User: The target is a DUF4440 domain-containing protein from Bacteroidota.

Target sequence: MVIVCCIGGTKVKIKPSLKNPKSEHLSQTSVMKKSVAFLFLLAFNACSDLPSAKELERIKKEVIETELAFTRMAADSRIEAAFLHYAAKDAVLKRGNKLIAGFDSISAYLVENKQAGAELTWYPDFSDVAASGDLAYTYGKFVYSFPDSTGTIRKQEGIFHTVWKRQTDGKWKFVWD

Starting minibinder: MSEKELFRRMNALLEKAYADADEFKRQMKEAKESGGSEEEMEEIKREYRRLMRKTTAGIQALL

Predicted complex (target, then binder):
């Protein structure tokens, strides 16, 4: 059995050894066997906290479903409500050359820059998840439409790039959008 | 709380925030056009920031 440990990426193979007892040699050998077994158990327990490749694929799908729920909420309710629902407390919103940092600033920005009649739709073309299983990113294409001052519907297309972080309650919130 | 009730309460808070932002813009415009003092304009800004912080805290409490 080969156990991959996240500590330095070093594989640890442990072969217990048995030796004829002598008082000092047995004591040293017993301590070494217990120490090696303890290190093996500690390394095994540390590596057992990391998601498997199969679990990472499930998590990628979970992140995609989160992104799809996000775009559905924007369509079914309000763009601003969807963004506030999915924003982490420490999220950053990038708009043009501005970075709007933190939930309070994002809330104010979205309210102050509300576009009457605007619609936003998007679809994630890609997701990937860090080996830890708690940090992910997505990208894809969006379509933003709004009526201009003459009432003509204008459309803007672009690429979104979202960074997601799993919160302590297990839910995904974006930390960058 | 149900997802529908969450959306309803968030939307109510957003409607209040929109109204407060519109009133702020109106007050700032009127103060500028009437030659209002820097102190008057700063008071308008301070009250608007207070209202927005209160609404934002309300939204965070729902989430």
């Amino acid at each position: 059995m080969v156990i991959v440990c996240c500590i330095g990426g070093t594989k640890v193979k442990i072969k217990p050894s048995l030796k004829n007892p002598k008082s000092e040699h047995l004591s040293q050998t017993s301590v070494m066997k217990k120490s090696v077994a303890f290190l093996f158990l500690l390394a095994f327990n540390a590596c057992s906290d990391l998601p498997s490749a199969k679990e990472l694929e499930r998590i990628k799908k979970e992140v995609i479903e989160t992104e799809l729920a996000f775009t559905r909420m924007a369509a079914d309710s309000r763009i601003e409500a969807a963004f506030l629902h999915y924003a982490a407390k420490d999220a950053v919103l990038k708009r043009g050359n501005k970075l709007i940092a933190g939930f309070d600033s994002i809330s104010a920005y979205l309210v102050e820059n509300k576009q009457a009649g605007a619609e936003l739709t998007w679809y994630p073309d890609f997701s990937d998840v860090a080996a830890s299983g708690d940090l992910a990113y997505t990208y894809g294409k969006f379509v933003y439409s709004f009526p201009d001052s003459t009432g003509t519907i204008r459309k803007q297309e672009g690429i979104f790039h979202t960074v997601w972080k799993r919160q302590t309650d297990g839910k995904w919130k974006f930390v960058w959008d | 709380m149900s997802e529908k009730e969450l959306f309803r309460r968030m939307n109510a808070l957003l409607e209040k925030a929109y109204a407060d932002a519109d009133e702020f813009k109106r007050q700032m415009k009127e103060a500028k056009e009437s030659g209002g003092s820097e102190e008057e304009m700063e008071e308008i800004k301070r009250e608007y920031r207070r209202l927005m912080r209160k609404t934002t805290a309300g939204i965070q409490a729902l989430l």

Advisor: All structures and binding effects discussed here are computed rather than measured, and may be mistaken.

User: What does I59→Y do in the binder's second helix?

Advisor: I59→Y is predicted to impair binding. The binder has no reliable placement on the target with either isoleucine or the larger, aromatic tyrosine, so contacts cannot explain the result. The starting design remains the current lead.

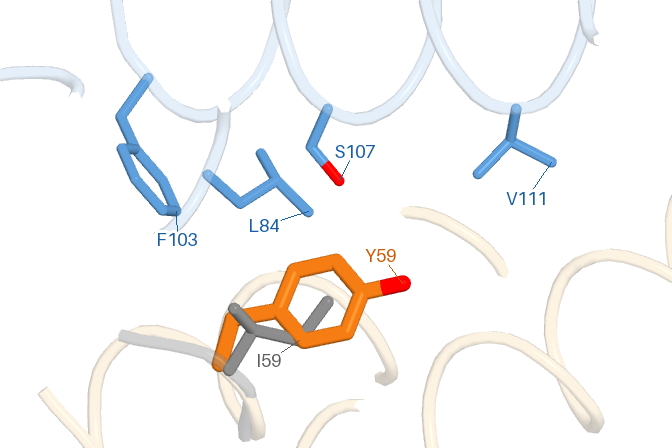
I59→Y with target L84, F103, S107 and V111, showing the old side chain in gray, the new one in orange and target residues in blue. Only one of the repeated predictions is pictured each time, with dashes for its possible hydrogen bonds; a bond that most other predictions lack is treated as absent in the text.

User: And A21→G, in the first helix?

Advisor: The predicted effect is negative. Neither version docks convincingly. Glycine makes a backbone more flexible and may loosen the helix, though that is only an inference.

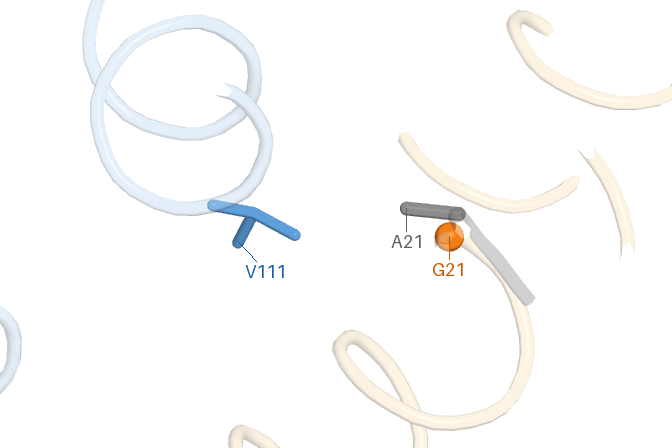
The binder's A21→G substitution beside target V111.

User: How does Q60→E fare in the second helix?

Advisor: It underperforms in silico. The side chain keeps roughly its shape and gains a negative charge, but the binding mode is uncertain before and after, leaving the cause open.

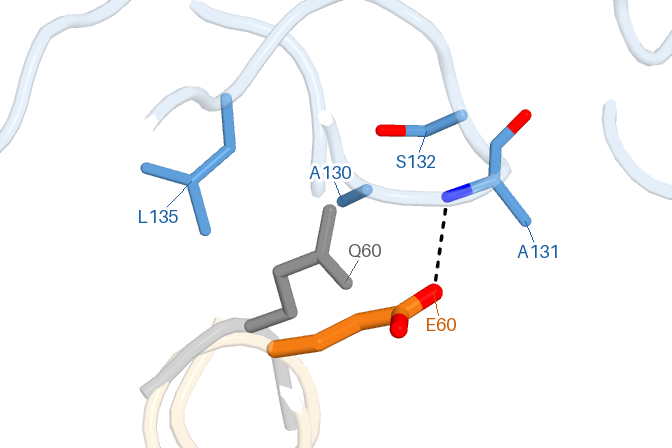
An overlay for Q60→E, with target A130, A131, S132 and L135.

User: What about A17→F, in the first helix?

Advisor: A17→F is predicted to be deleterious. A bulky ring replaces a methyl group, and neither has dependable target contacts to compare.

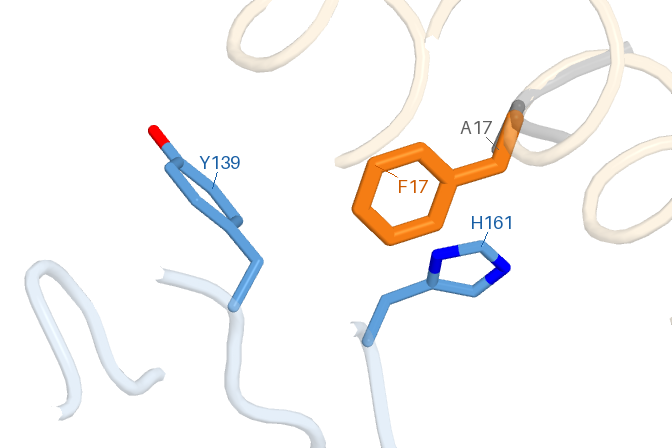
An overlay for A17→F, with target Y139 and H161.

User: And the smaller step of A17→V?

Advisor: This is also predicted to weaken binding, again without a settled position on the target. Both valine and phenylalanine favor helices less than alanine does, which could contribute to both results.

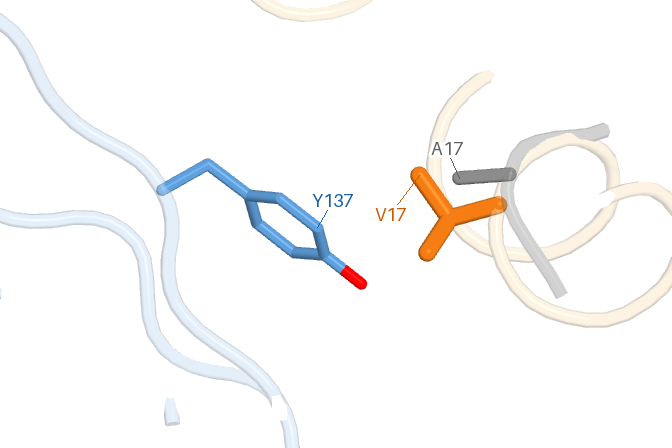
An overlay for A17→V, with target Y137.

User: What happens with Y18→Q and I59→Y together, one in each helix?

Advisor: The pair underperforms the starting design in silico. There is still no trustworthy interface to inspect. Since I59→Y is unfavorable alone, this round says little about Y18→Q itself.

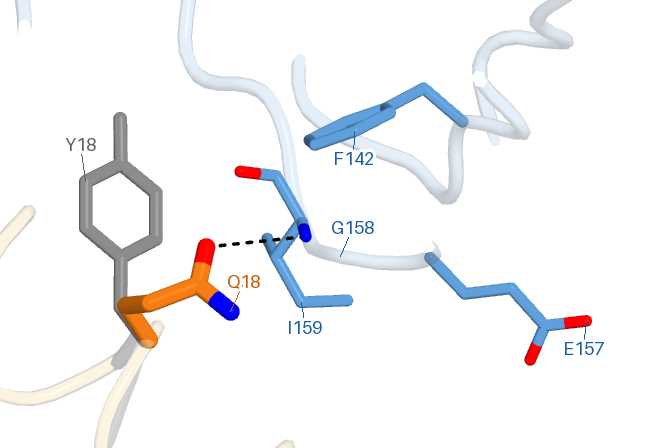
An overlay for Y18→Q, with target F142, E157, G158 and I159.

User: What does T56→A do in the second helix?

Advisor: T56→A is predicted to improve binding greatly, and this variant becomes the current lead. The binder now adopts a well-defined pose, with its A56 resting against target F103 and D104. Alanine lacks threonine's branching and hydroxyl group, so it plausibly lets the helix lie closer to this surface. Its preference for helices may help too.

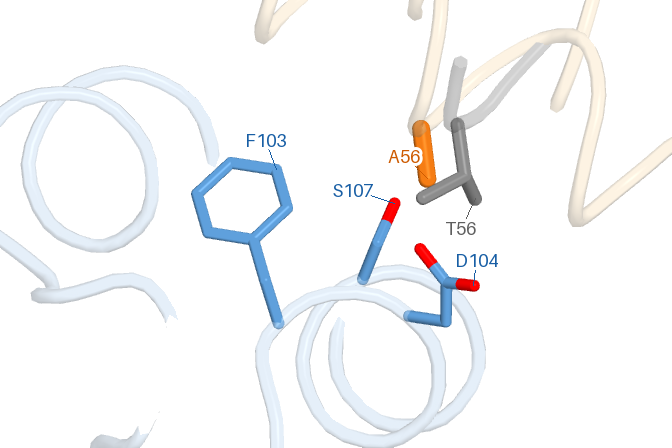
T56→A among target F103, D104 and S107.

User: With A56 in place, what about E15→K in the first helix?

Advisor: The predicted effect is strongly negative. In the current lead, binder E15 forms a salt bridge with target R78. Lysine would put a positive charge opposite that arginine, which probably explains why the variant loses its defined pose.

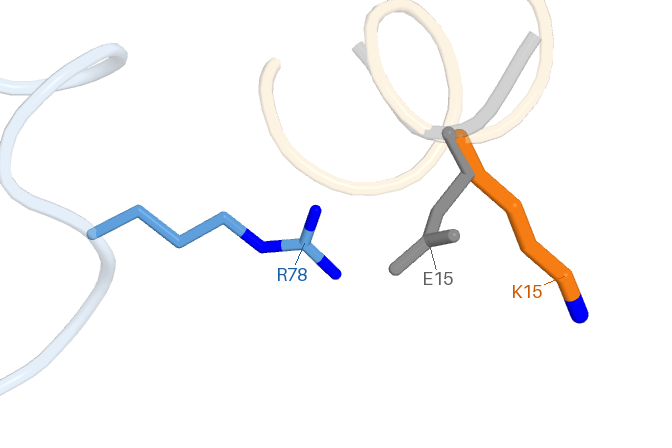
E15→K superimposed on the earlier pose, with target R78.

User: And K25→E, further along that helix?

Advisor: It is predicted to weaken binding sharply. Binder K25 only grazes target E112, yet the docking becomes uncertain with glutamate. Repulsion between acidic side chains is a possible cause, although so light a contact hardly accounts for the size of the effect.

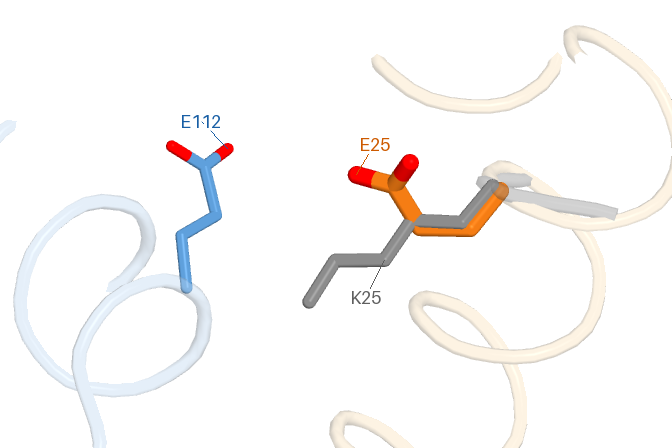
K25→E superimposed on the earlier pose, with target E112.

User: How does E15→P compare with the current lead?

Advisor: It underperforms by a wide margin in silico. The salt bridge to target R78 can no longer form, and the binder has no clear placement. Proline also disrupts helices, but what both replacements of E15 share is the loss of its negative charge.

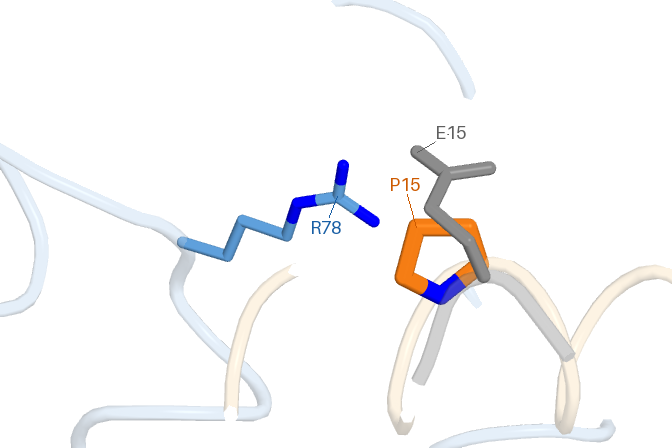
E15→P superimposed on the earlier pose, with target R78.

User: What about G36→A in the binder's connecting loop, with R53→K in the second helix?

Advisor: Together they are predicted to be beneficial, and both join T56→A in the current lead. Position 36 has no consistent target contact as glycine or alanine. Position 53 stays positively charged and just brushes target D104 either way. The contacts therefore do not explain the gain, and neither substitution can be credited alone.

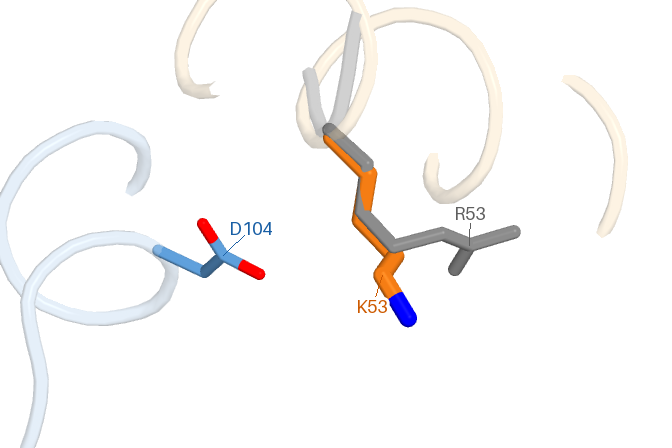
R53→K beside target D104.

User: What comes of combining Y18→F and I59→T?

Advisor: The combination is predicted to impair binding severely. In the current lead, Y18 hydrogen-bonds to target E80 and lies against target V111 and K114, while binder I59 nestles against target L84 and F103. Phenylalanine removes the hydrogen-bonding hydroxyl, and threonine offers a smaller, more polar side chain to a hydrophobic patch. Either change could be why the variant no longer docks reliably.

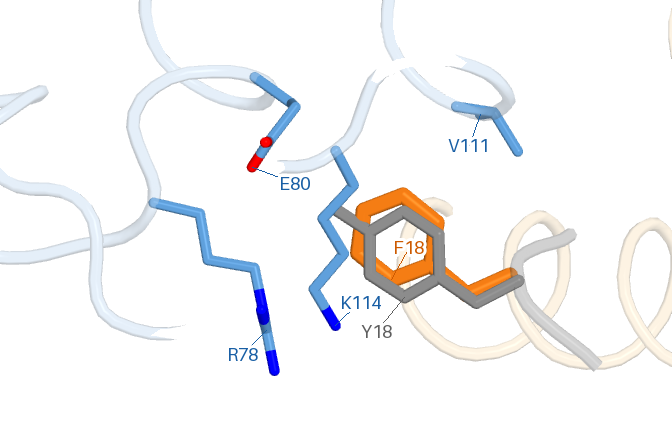
Y18→F with target R78, E80, V111 and K114.

User: And L6→N in the first helix, paired with A56→E?

Advisor: Their predicted effect is heavily negative, and the pose becomes unreliable. Binder L6 only skims target H85, whereas binder A56 sits directly against target F103 and D104. Glutamate could crowd that spot and repel the aspartate. This would fit alanine's advantage over threonine, but L6→N may contribute as well.

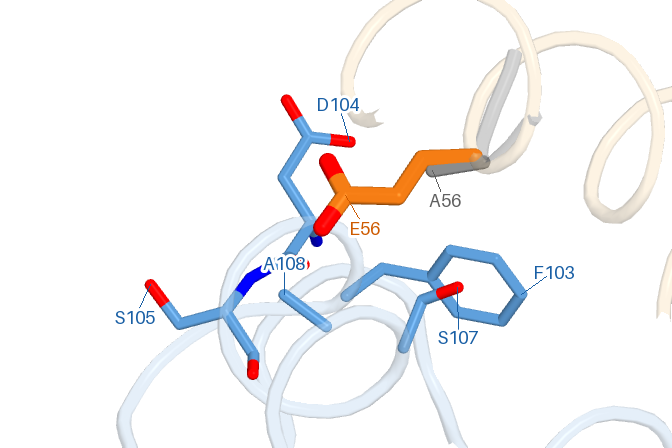
A56→E superimposed on the earlier pose, with target F103, D104, S105, S107 and A108.

User: What does A21→N do?

Advisor: It is predicted to be neutral, so the current lead keeps A21. Alanine makes glancing contact with target V111, and asparagine reaches target V111 and E112 just as lightly. The position seems to lie at the rim of the interface, with room for a modest polar side chain but little to gain from it.

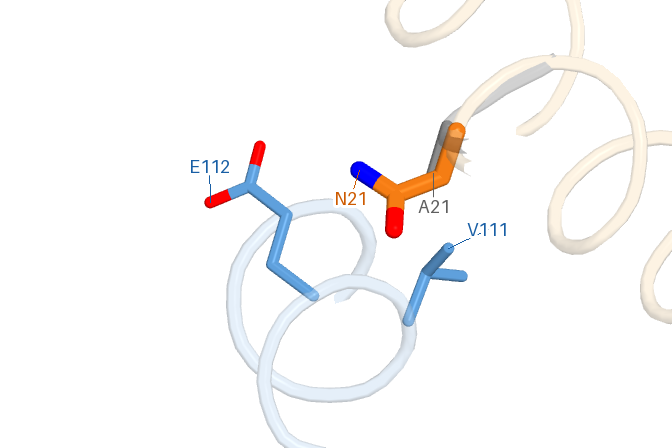
A21→N beside target V111 and E112.

User: How about A17→P together with L63→Y at the binder's C-terminus?

Advisor: This pair is predicted to be highly deleterious. Binder A17 rests on target V111 and binder L63 on target H85 in the current lead, but the variant has no dependable placement. Proline may distort the first helix where it meets the target, and tyrosine may fit poorly in leucine's place. The round cannot separate these possibilities.

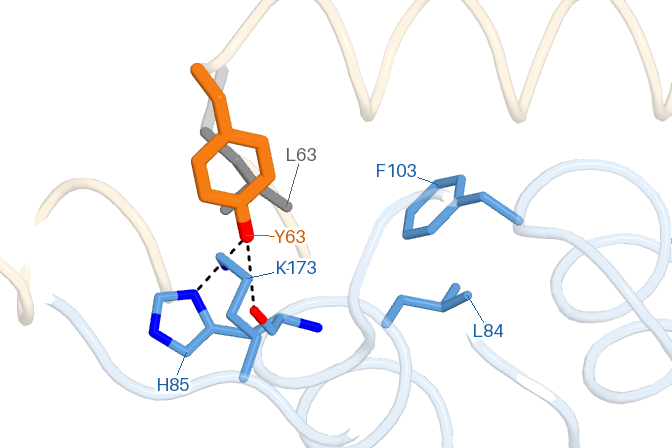
L63→Y with target L84, H85, F103 and K173.

User: What happens with F7→L in the first helix?

Advisor: F7→L is predicted to strengthen binding substantially and is carried into the current lead. Leucine leans on target M73 as phenylalanine does, and binder E3 now settles against that methionine too. A smaller side chain that is still hydrophobic may let the start of the helix fit more snugly.

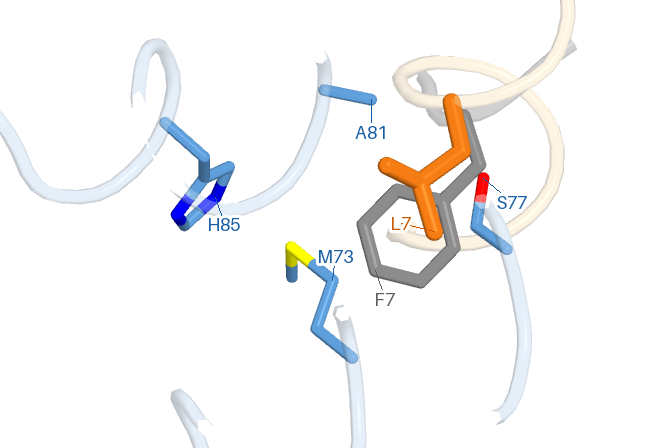
F7→L with target M73, S77, A81 and H85.

User: On that background, what about Y18→F with A21→N?

Advisor: The variant markedly underperforms in silico and loses its clear binding mode. In the current lead, Y18 hydrogen-bonds to target R78 and E80 while lying against target V111 and K114, and binder A21 scarcely reaches the target. Because A21→N alone is neutral on the previous lead, the missing tyrosine hydroxyl is the likelier cause, although Y18→F is not isolated here.

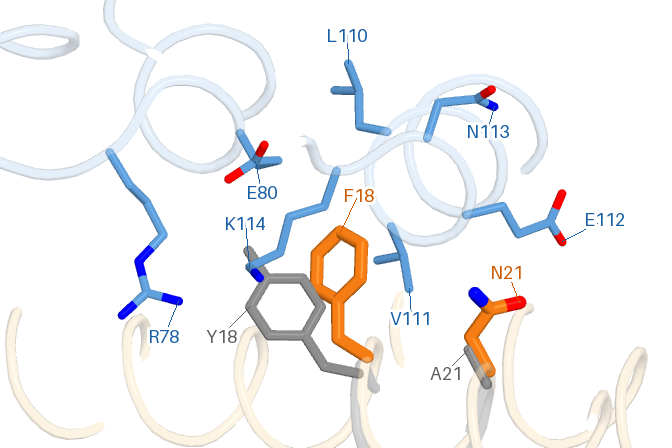
Y18→F and A21→N superimposed on the earlier pose, with target residues including R78, E80, V111, E112 and K114.

User: And E30→A, in the first helix?

Advisor: Predicted binding is essentially unchanged, and the substitution is not kept. Neither glutamate nor alanine makes lasting contact with the target here, which probably explains why this charge is dispensable.

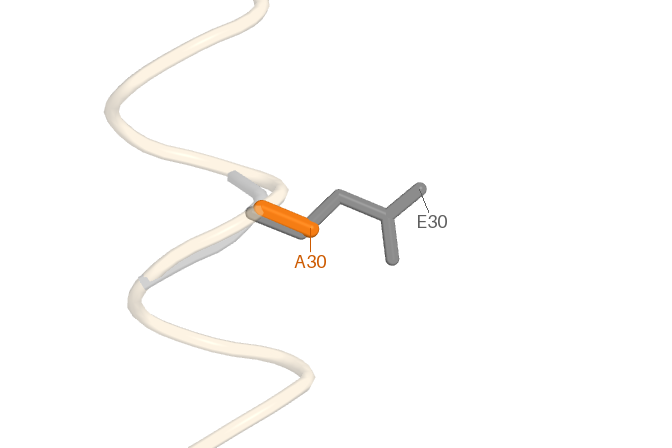
E30→A on the binder, with no target residue close enough to draw.

User: What does Y18→F do alongside Y48→H in the second helix?

Advisor: The pair is predicted to weaken binding drastically, so the current lead stands. Binder Y18 again loses the hydroxyl suited to target R78 and E80. Binder Y48 both hydrogen-bonds to and lies against target E112, and the shorter histidine may not reach as well. The variant cannot be placed with confidence. Every round containing Y18→F shows a large predicted loss, which points to that hydroxyl, but Y48→H may share the responsibility.

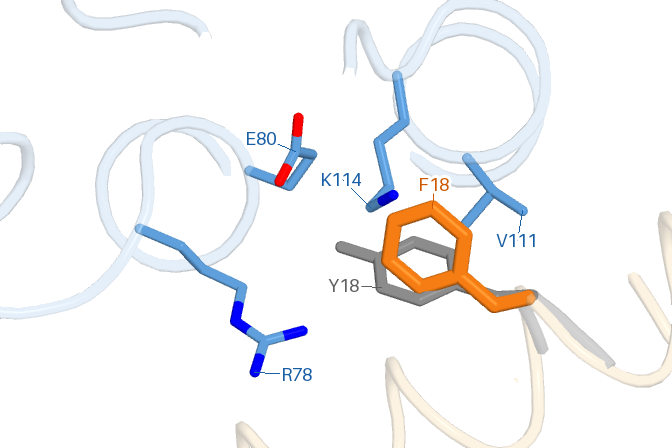
Y18→F superimposed on the earlier pose, with target R78, E80, V111 and K114.

User: Which design comes out best overall?

Advisor: The design carrying F7→L, G36→A, R53→K and T56→A. It far outperforms the start in silico and has a confidently predicted interface.

Its sequence is: MSEKELLRRMNALLEKAYADADEFKRQMKEAKESGASEEEMEEIKREYRRLMKKTAAGIQALL

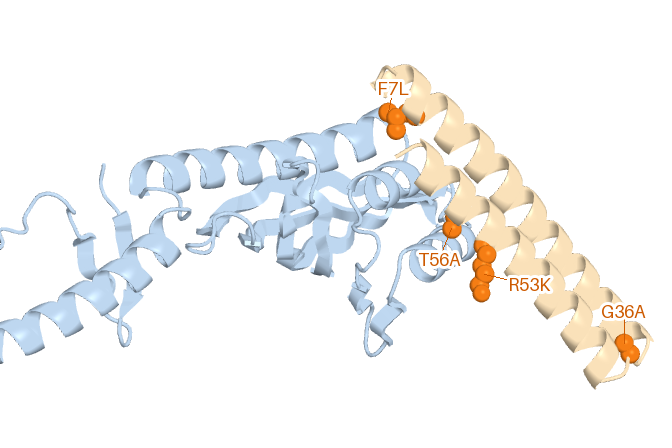
The whole final complex, with the target in pale blue, the binder in pale orange and side chains that differ from the start as orange spheres.

User: What does this target want from a binder?

Advisor: The predictions favor two helices presenting well-fitted, mostly hydrophobic side chains. On the first, binder L7 and E3 meet target M73, with leucine preferred over phenylalanine at position 7. Binder M10 covers target A81, L84 and H85, binder L14 lies on target E80 and A81, and a small A17 faces target V111.

Along the second helix and its tail, binder M52 meets target A108, binder I59 meets target L84 and F103, and binder Q60 and L63 also reach target F103, with L63 touching target H85 as well. The clearest preference is for a small alanine at binder position 56, against target D104. The roles of binder E3, M10, L14 and M52 rest on modelled contacts alone.

The predictions also favor matched polar partners. Target R78 is best served by an acidic residue at binder position 15, while binder N11, which is never varied, hydrogen-bonds to target S77 and R78. Tyrosine at binder position 18 supplies both hydrogen bonds to target R78 and E80 and a ring against target V111 and K114. Binder Y48 provides a hydrogen bond to target E112.

On the binder, the predictions argue against reversing the charge at 15 or 25, putting proline in the first helix, or placing glycine at 21. With less certainty, since the evidence comes from paired substitutions, they also disfavor removing the hydroxyl of Y18, placing a large acidic residue at 56, and making position 59 small and polar.